# Design review: a minibinder against the toxin RelE

The starting design was a helical minibinder of 74 residues, modelled against the addiction module toxin RelE.

Target sequence: MKNKIHYSPESRRDLDDIWDYIVLEPQNRSAAERVIDHIMNAVDPLKNFAEMGTPLSSIADVGTGYRFLVSGNYMVFYRVQGCDVYIDRVLYGRSDYMSSLFKDSLREETTE

Starting binder sequence: DELIKILKSLEKFLSDSGDEEAAKLAKKILEMAKSGKPSKKEIKKAVKKLKKKTKSEKNPIIDILIFIALRELQ

Predicted complex (target, then binder):
Amino acid sequence: MKNKIHYSPESRRDLDDIWDYIVLEPQNRSAAERVIDHIMNAVDPLKNFAEMGTPLSSIADVGTGYRFLVSGNYMVFYRVQGCDVYIDRVLYGRSDYMSSLFKDSLREETTE
Amino acid sequence: DELIKILKSLEKFLSDSGDEEAAKLAKKILEMAKSGKPSKKEIKKAVKKLKKKTKSEKNPIIDILIFIALRELQ
């Protein structure tokens, strides 16, 4: 039995904002399409594997039940209620910030 | 109690990002919530002010924590 994916009004606005930001340069329309497609393709497996995303508690000291996926420079925040998956926000992260988020789960890097 | 955790994390992330004015406001909101004296409406108003005061730096963790805090205050 597949889970049902629900995009919140906030996440739909987030996706619209992402689109609008990218197409500020009109020649970027095909790039905007690829970014949105990549995000939605990252979400699609939640239909079968709703708990595949990383718990928000792994990066913030909260017990909210939120999980996230990473698609390029975007984080998709969602929660699971039974067979329903609620995509609540799709948020941009700068590449340097995104790198630092994942360094906490890695061994200290040596210069050698 | 979940709101308290969210506000503590929000203060930490704002301070870590260098947004000290927003971090100070987050700390004030945390103390308001701990005291139990301000209403949920008053705390919600303060969180909305915090949202407006954060710098335009894009930090998805700060944004999601504010979002969740506002949901807890509905």

The structures and all effects on binding described here were computed, not measured.

The binder's fourth helix lay across the target's strands. Binder Pro60, Ile61 and Ile64 covered a largely hydrophobic surface that included target Met75, Phe77, Leu91 and Tyr97. Further along, binder Phe67 rested on target Glu10, Asp88 and Arg89, while binder Arg71 formed a salt bridge with Asp88. The first helix followed the target's stretch from Ile59 to Thr64 through binder Glu2, Ile6, Ser9 and Phe13.

Each candidate was compared with the reference, the best design up to that point, which was initially the starting design. Mutations always refer to the binder.

## Candidate 1: I61L/I64L

The predicted consequence of I61L/I64L was greatly weakened binding. At binder position 61, leucine kept target Ile59 and Phe77 but lost Met75 and Tyr97. At 64, it stayed on target Phe77 and exchanged Arg89 for Leu56. Leucine is about as hydrophobic as isoleucine but branches further from the backbone, so shape was the likely issue. The reference stood.

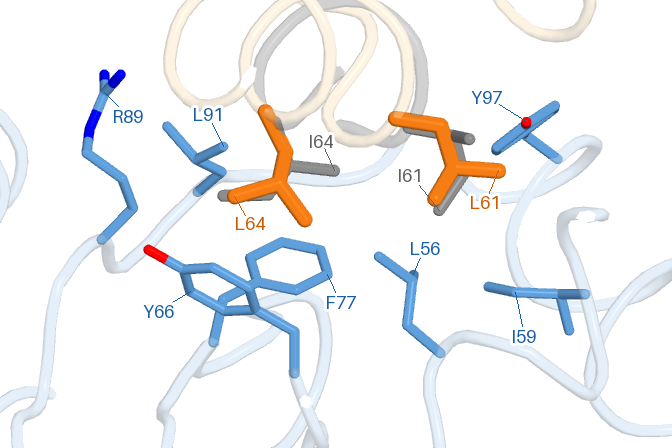
I61L/I64L near target Ile59, Phe77 and Arg89, with old side chains in gray, new ones in orange and target residues in blue. The close-ups each come from a single predicted structure, whose polar contacts are dashed; the discussion ignores those that don't recur across predictions.

## Candidate 2: E2Q/F67N

Per the model, binding moved sharply downward after E2Q/F67N. Binder Gln2 kept a hydrogen bond to the backbone of target Gly63 but lost the one to Thr64, along with its packing. Binder Asn67 only grazed target Glu10 and Arg89 and no longer reached Asp88. A small amide probably could not cover the surface that the ring had. Neither mutation was kept.

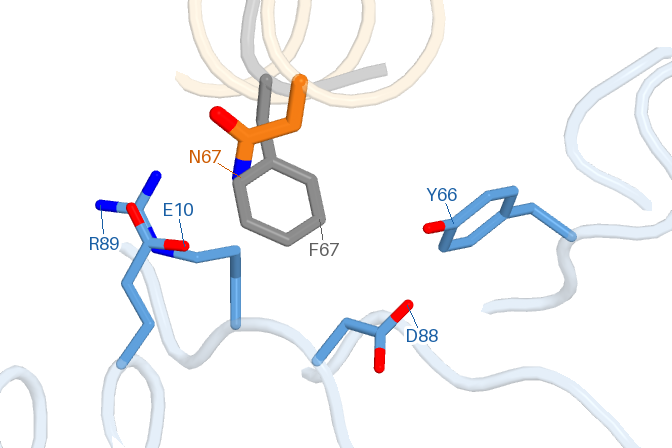
F67N beside target Glu10, Asp88 and Arg89.

## Candidate 3: E2W/I6P/K58R/L65R

In the E2W/I6P/K58R/L65R variant, the binder's modelled hold was far weaker. Its placement was too uncertain to read contacts from. Binder Ile6 had leaned on target Thr64, and a proline there may have disrupted the first helix, although any of the four changes could have contributed. The variant was dropped.

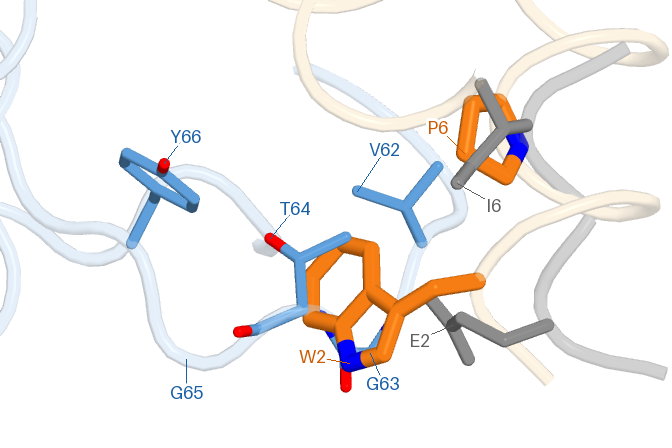
E2W/I6P, overlaid on the earlier design's pose, near target Val62, Gly63 and Thr64.

## Candidate 4: P60D/I64L

After P60D/I64L, the binder was predicted to bind much more loosely, and no reliable arrangement emerged. Binder Pro60 had sat among target Met75, Phe77, Leu91, Gly93 and Tyr97, where burying a carboxylate would probably be costly. With Leu64 also present, the loss could not be assigned to aspartate alone. The reference was retained.

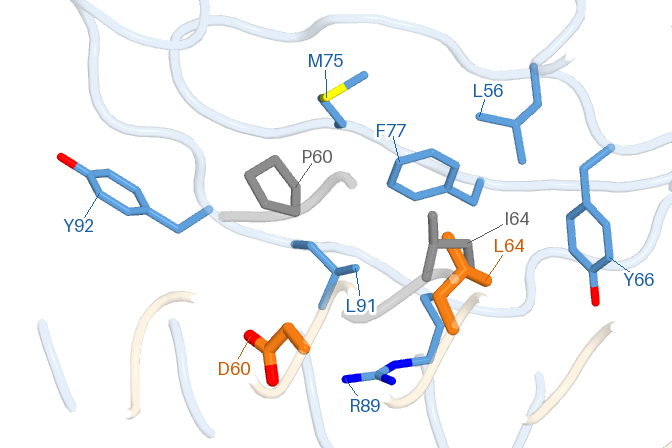
P60D/I64L, superimposed on the earlier design's pose, by target Met75, Phe77 and Leu91.

## Candidate 5: I6S/P60R

The computed effect of I6S/P60R on binding was strongly detrimental, and it was discarded. Binder Arg60 kept target Leu91 and reached Tyr92, hydrogen bonding to its backbone, but gave up Met75, Phe77, Gly93 and Tyr97. Binder Ser6 lost the packing on target Thr64. The new polar contact apparently did not repay the lost nonpolar ones.

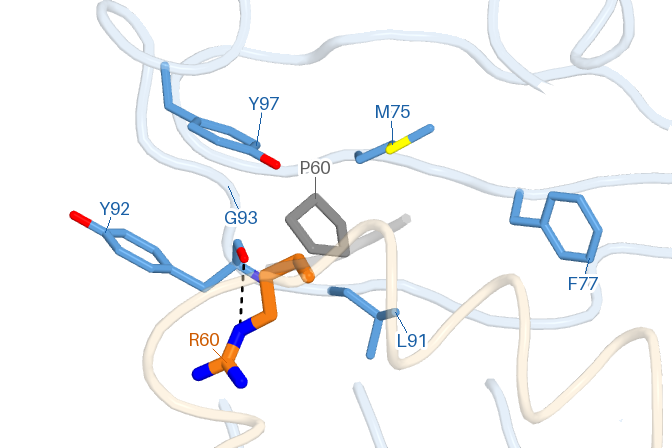
P60R among target Phe77, Leu91 and Tyr92.

## Candidate 6: F13Y/P60A

F13Y/P60A greatly weakened predicted binding. Binder Ala60 retained only target Leu91 from proline's neighbors, suggesting that it was too small for the site. Binder Tyr13 hydrogen bonded to target Tyr97 instead of packing on Ile59 and Ala60. Contacts shifted elsewhere too, with binder Glu2 leaving target Gly63. The reference did not change.

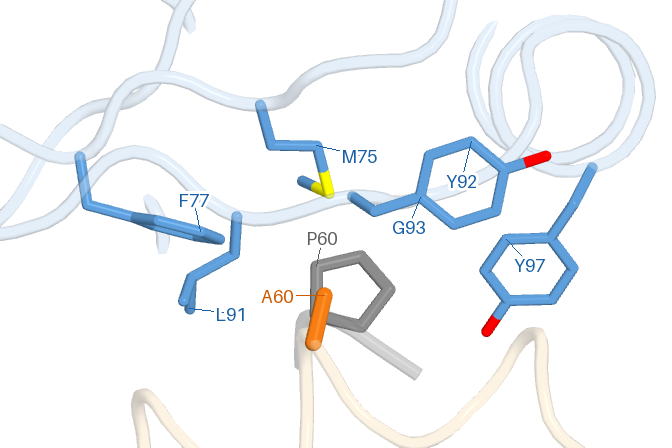
P60A with target Met75, Phe77, Leu91 and Tyr97.

## Candidate 7: E2M/P60V/L65V/F67L

Modelled binding fell steeply after E2M/P60V/L65V/F67L, with no dependable binding geometry. All the new residues were hydrophobic, but that was not enough. Valine suits helices poorly, and the rings of binder Pro60 and Phe67 were both removed, so folding or fit could have suffered. These mutations were set aside.

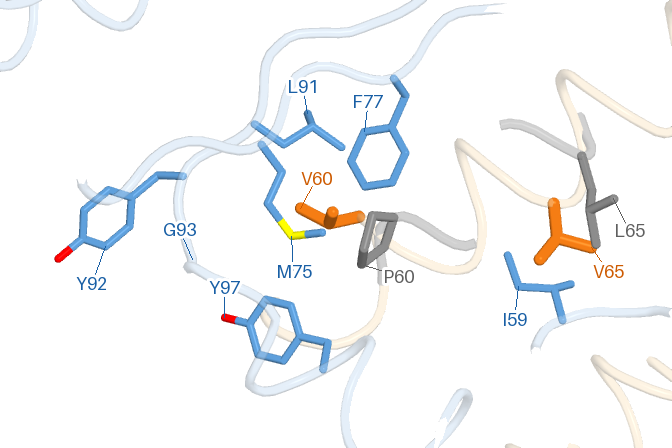
P60V/L65V near target Ile59, Met75 and Phe77.

## Candidate 8: F13L/I64L

In the F13L/I64L variant, the predicted grip on the target was much weaker. Binder Leu13 made no lasting contact, whereas phenylalanine had reached target Ile59 and Ala60. Binder Leu64 packed on target Leu56, Tyr66 and Phe77 but again left Arg89. The shorter reach at 13 and the altered shape at 64 were both plausible causes. The reference stayed in place.

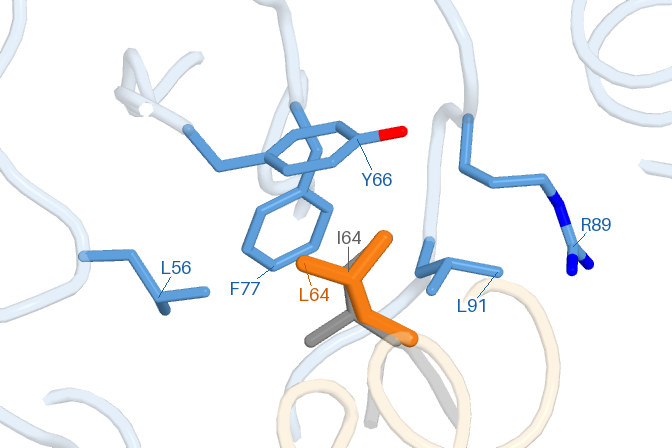
I64L amid target Leu56, Tyr66, Phe77 and Arg89.

## Candidate 9: E2D/E57N

After E2D/E57N, the binder was expected to bind about as before, so the reference remained. The shorter binder Asp2 lost glutamate's hydrogen bonds and packing at target Gly63 and Thr64. Binder position 57, in a loop, had no persistent contact either way. This suggested that Glu2's contacts were worth little, and that Asn67 had been the larger problem in candidate 2.

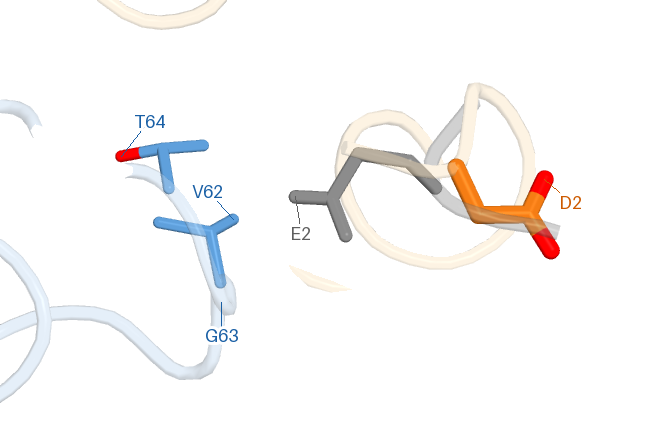
E2D next to target Val62, Gly63 and Thr64.

## Candidate 10: E2S/F13L/D63P/I64L

The effect of E2S/F13L/D63P/I64L on predicted binding was highly unfavorable. Binder Ser2 and Leu13 both disengaged, and binder Leu64 once more traded target Arg89 for Leu56. Binder Pro63 only brushed target Leu91, on which aspartate had packed, and may have strained the helix. The F13L/I64L pair had already fared poorly without the other changes. Nothing was carried forward.

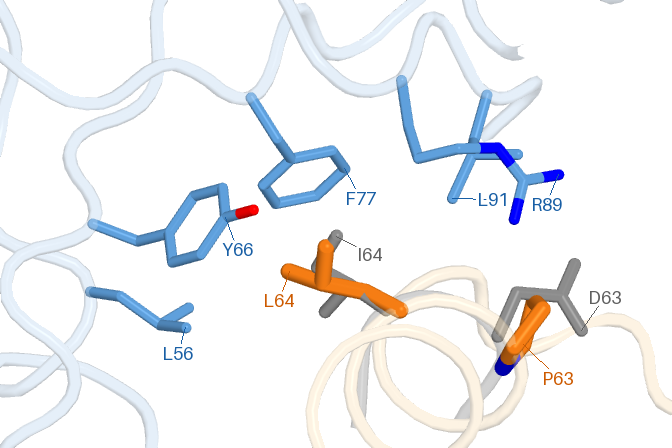
D63P/I64L beside target Phe77, Arg89 and Leu91.

## Candidate 11: E2H/F67N

The modelled consequence of E2H/F67N was a large loss of binding. Binder His2 scarcely met target Gly63, and binder Asn67 packed on target Arg89 alone, without Glu10 or Asp88. Since position 2 had seemed forgiving in candidate 9, the missing aromatic ring was again the likelier cause. The reference was kept.

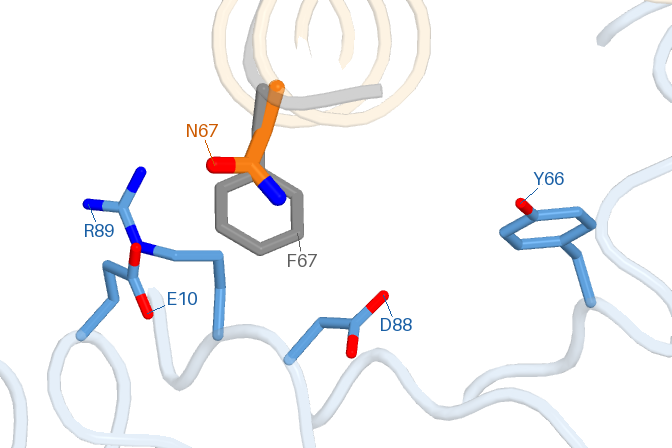
F67N with target Glu10, Tyr66, Asp88 and Arg89.

## Candidate 12: S9G/D63N/F67L/I68K

Per the model, binding dropped far below the reference after S9G/D63N/F67L/I68K, and the binder could not be placed reliably. Glycine removed the binder hydroxyl that had suited the backbone of target Asp61. Lysine put a charge where binder Ile68 had packed on target Thr64 and Tyr66, and the ring at 67 was also gone. These effects could not be separated, and the variant was dropped.

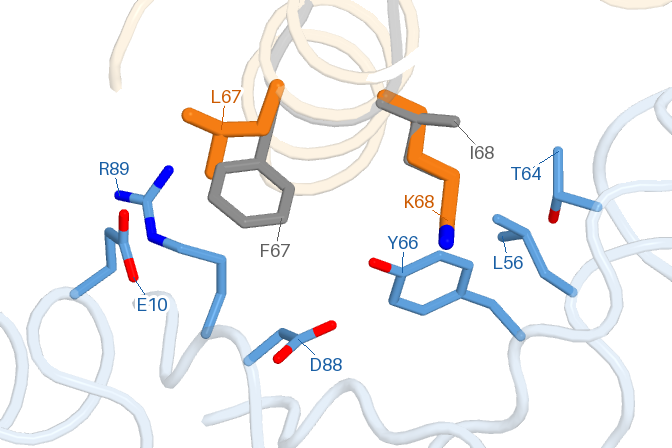
F67L/I68K, laid over the earlier design's pose, near target Thr64, Tyr66 and Arg89.

## Candidate 13: K5R/I64F

In the K5R/I64F variant, the binder's predicted hold was stronger, and it became the reference. Binder Lys5 had only skimmed target Asp61 and Val62. Arginine formed a salt bridge with Asp61, hydrogen bonded to the backbone of Val62 and packed against that residue, as its broad guanidinium group and long stem allow.

Binder Phe64 kept target Phe77 and Arg89 and added Leu56, Tyr66, Asp88 and Leu91. The ring appeared to span a site that isoleucine and leucine had each covered only partly. Binder Phe67 lost target Asp88, and binder Ile68 lost target Thr64. Either mutation, or both, could have produced the gain.

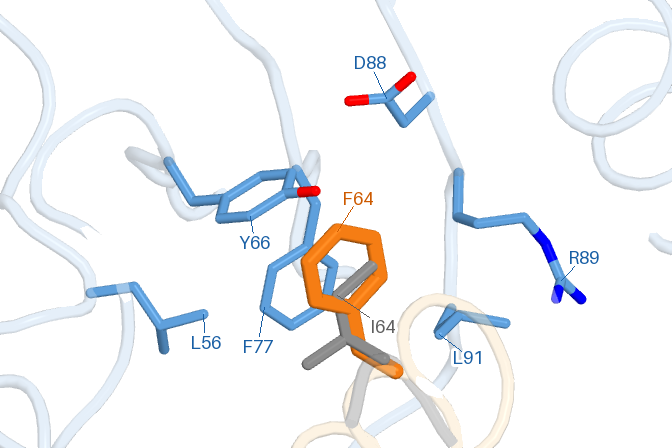
I64F surrounded by target Leu56, Tyr66, Phe77, Arg89 and Leu91.

## Candidate 14: R5F/F13H/F64E/F67L

After R5F/F13H/F64E/F67L, the binder was expected to bind far more loosely, and its position was unresolved. Binder Phe5 could not form a salt bridge with target Asp61, and the phenylalanines at 13, 64 and 67 were all replaced. Glutamate at 64 would probably have faced both a hydrophobic patch and the like charge of target Asp88. Candidate 13 remained the reference.

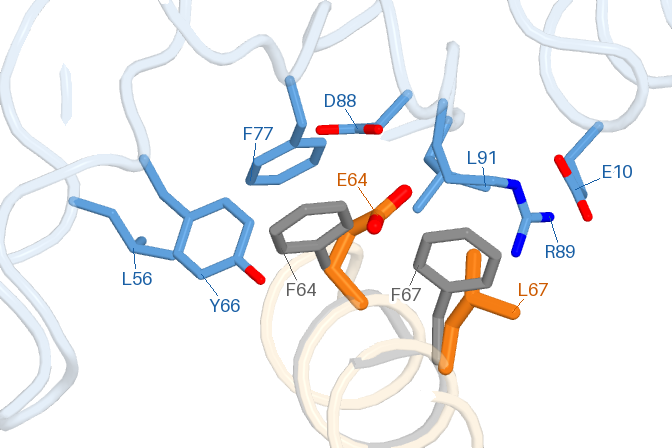
F64E/F67L, placed on the earlier design's pose, by target Phe77, Asp88 and Arg89.

## Candidate 15: E2N/F64I

The computed effect of E2N/F64I on binding was detrimental, so it was not adopted. Binder Ile64 fell back to target Phe77 and Arg89, and binder Asn2 lost the hydrogen bond to target Gly63. A salt bridge from binder Glu57 to target Arg94 also disappeared. Because Arg5 was still present, the decline supported a real contribution from Phe64, though it did not isolate one.

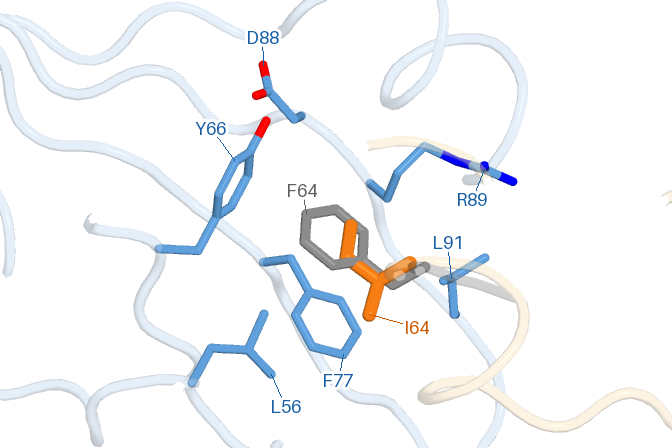
F64I among target Leu56, Tyr66, Phe77 and Leu91.

## Candidate 16: D1S/T54V/I61V/D63E

The predicted consequence of D1S/T54V/I61V/D63E was strengthened binding, and all four mutations entered the reference. Binder Asp63 had been only marginally in touch with target Leu91. Glutamate, one methylene longer, packed on it and formed a salt bridge with target Arg89.

Binder Val61 kept target Ile59 and Met75 while losing Phe77 and Tyr97. Binder positions 1 and 54 made no stable contact before or after. Elsewhere, binder Lys58 settled on target Tyr92, and the bridge from binder Glu57 to target Arg94 was lost. Glu63 offered the most direct explanation for the gain but was not tested alone.

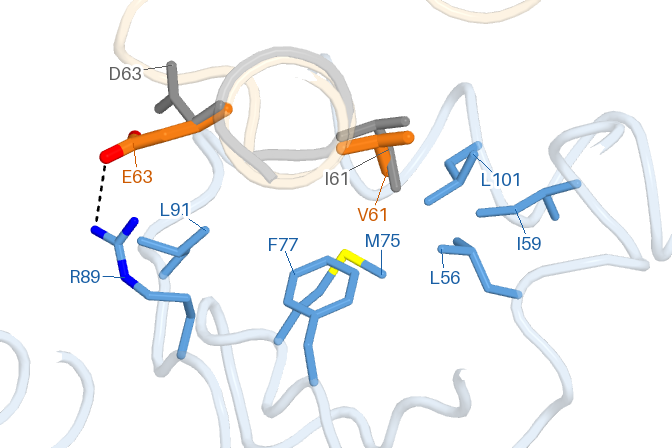
I61V/D63E near target Ile59, Met75, Arg89 and Leu91.

## Candidate 17: I6N/S9R/N59Q/E63Q

Modelled binding moved far downward after I6N/S9R/N59Q/E63Q. Neutral binder Gln63 still packed on target Leu91 but lost the salt bridge to Arg89. Binder Arg9 lay on target Ala60 in place of serine's hydrogen bond to the Asp61 backbone. Binder Asn6 made no sustained contact, while binder Gln59 stayed on target Tyr97. Binder Arg5 and Phe13 also lost packing, suggesting that the first helix had been displaced. The reference stood.

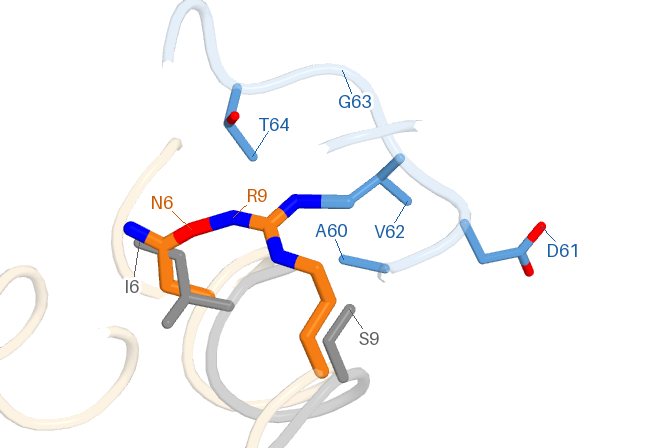
I6N/S9R along target Ala60, Asp61 and Val62.

## The resulting design

Candidate 16 was the best design overall, carrying D1S/K5R/T54V/I61V/D63E/I64F relative to the start. Its predicted binding was far better than that of the starting design, and its interface was modelled with confidence.

Final binder sequence: SELIRILKSLEKFLSDSGDEEAAKLAKKILEMAKSGKPSKKEIKKAVKKLKKKVKSEKNPVIEFLIFIALRELQ

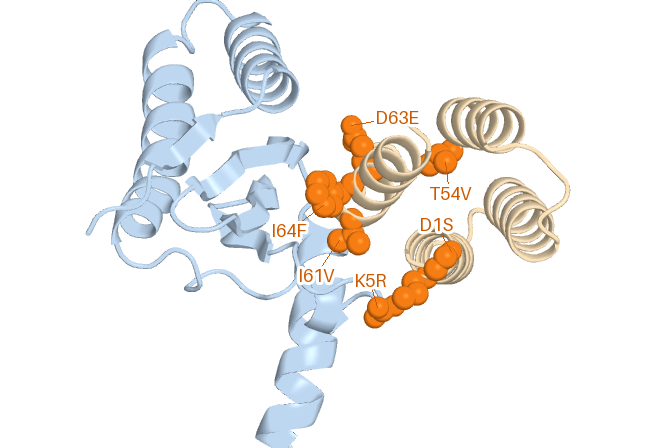
The final complex, with the target in pale blue, the binder in pale orange and side chains that differ from the start as orange spheres.

## What the predictions favor against RelE

Every candidate combined mutations, so these preferences are inferred. The predictions favored a closely fitted hydrophobic core on the binder's fourth helix. Pro60 suited target Met75, Phe77 and Leu91, and valine or isoleucine at 61 suited target Ile59 and Met75. Phenylalanine at 64 spanned target Leu56, Tyr66, Phe77 and Arg89, with binder Phe67 covering target Glu10 and Arg89, and binder Ile68 resting on target Tyr66.

Around that core, they favored complementary charges with enough reach: binder Arg5 to target Asp61, binder Glu63 to target Arg89 and, though never varied, binder Arg71 to target Asp88. On the first helix, they favored a small hydrogen-bonding serine at 9 and phenylalanine at 13 against target Ile59 and Ala60. Glu2's contacts appeared dispensable.

The changes to avoid, on these predictions, were replacing Pro60, Phe13 or Phe67, using leucine at 64, putting charges into the hydrophobic core, and introducing proline within a helix.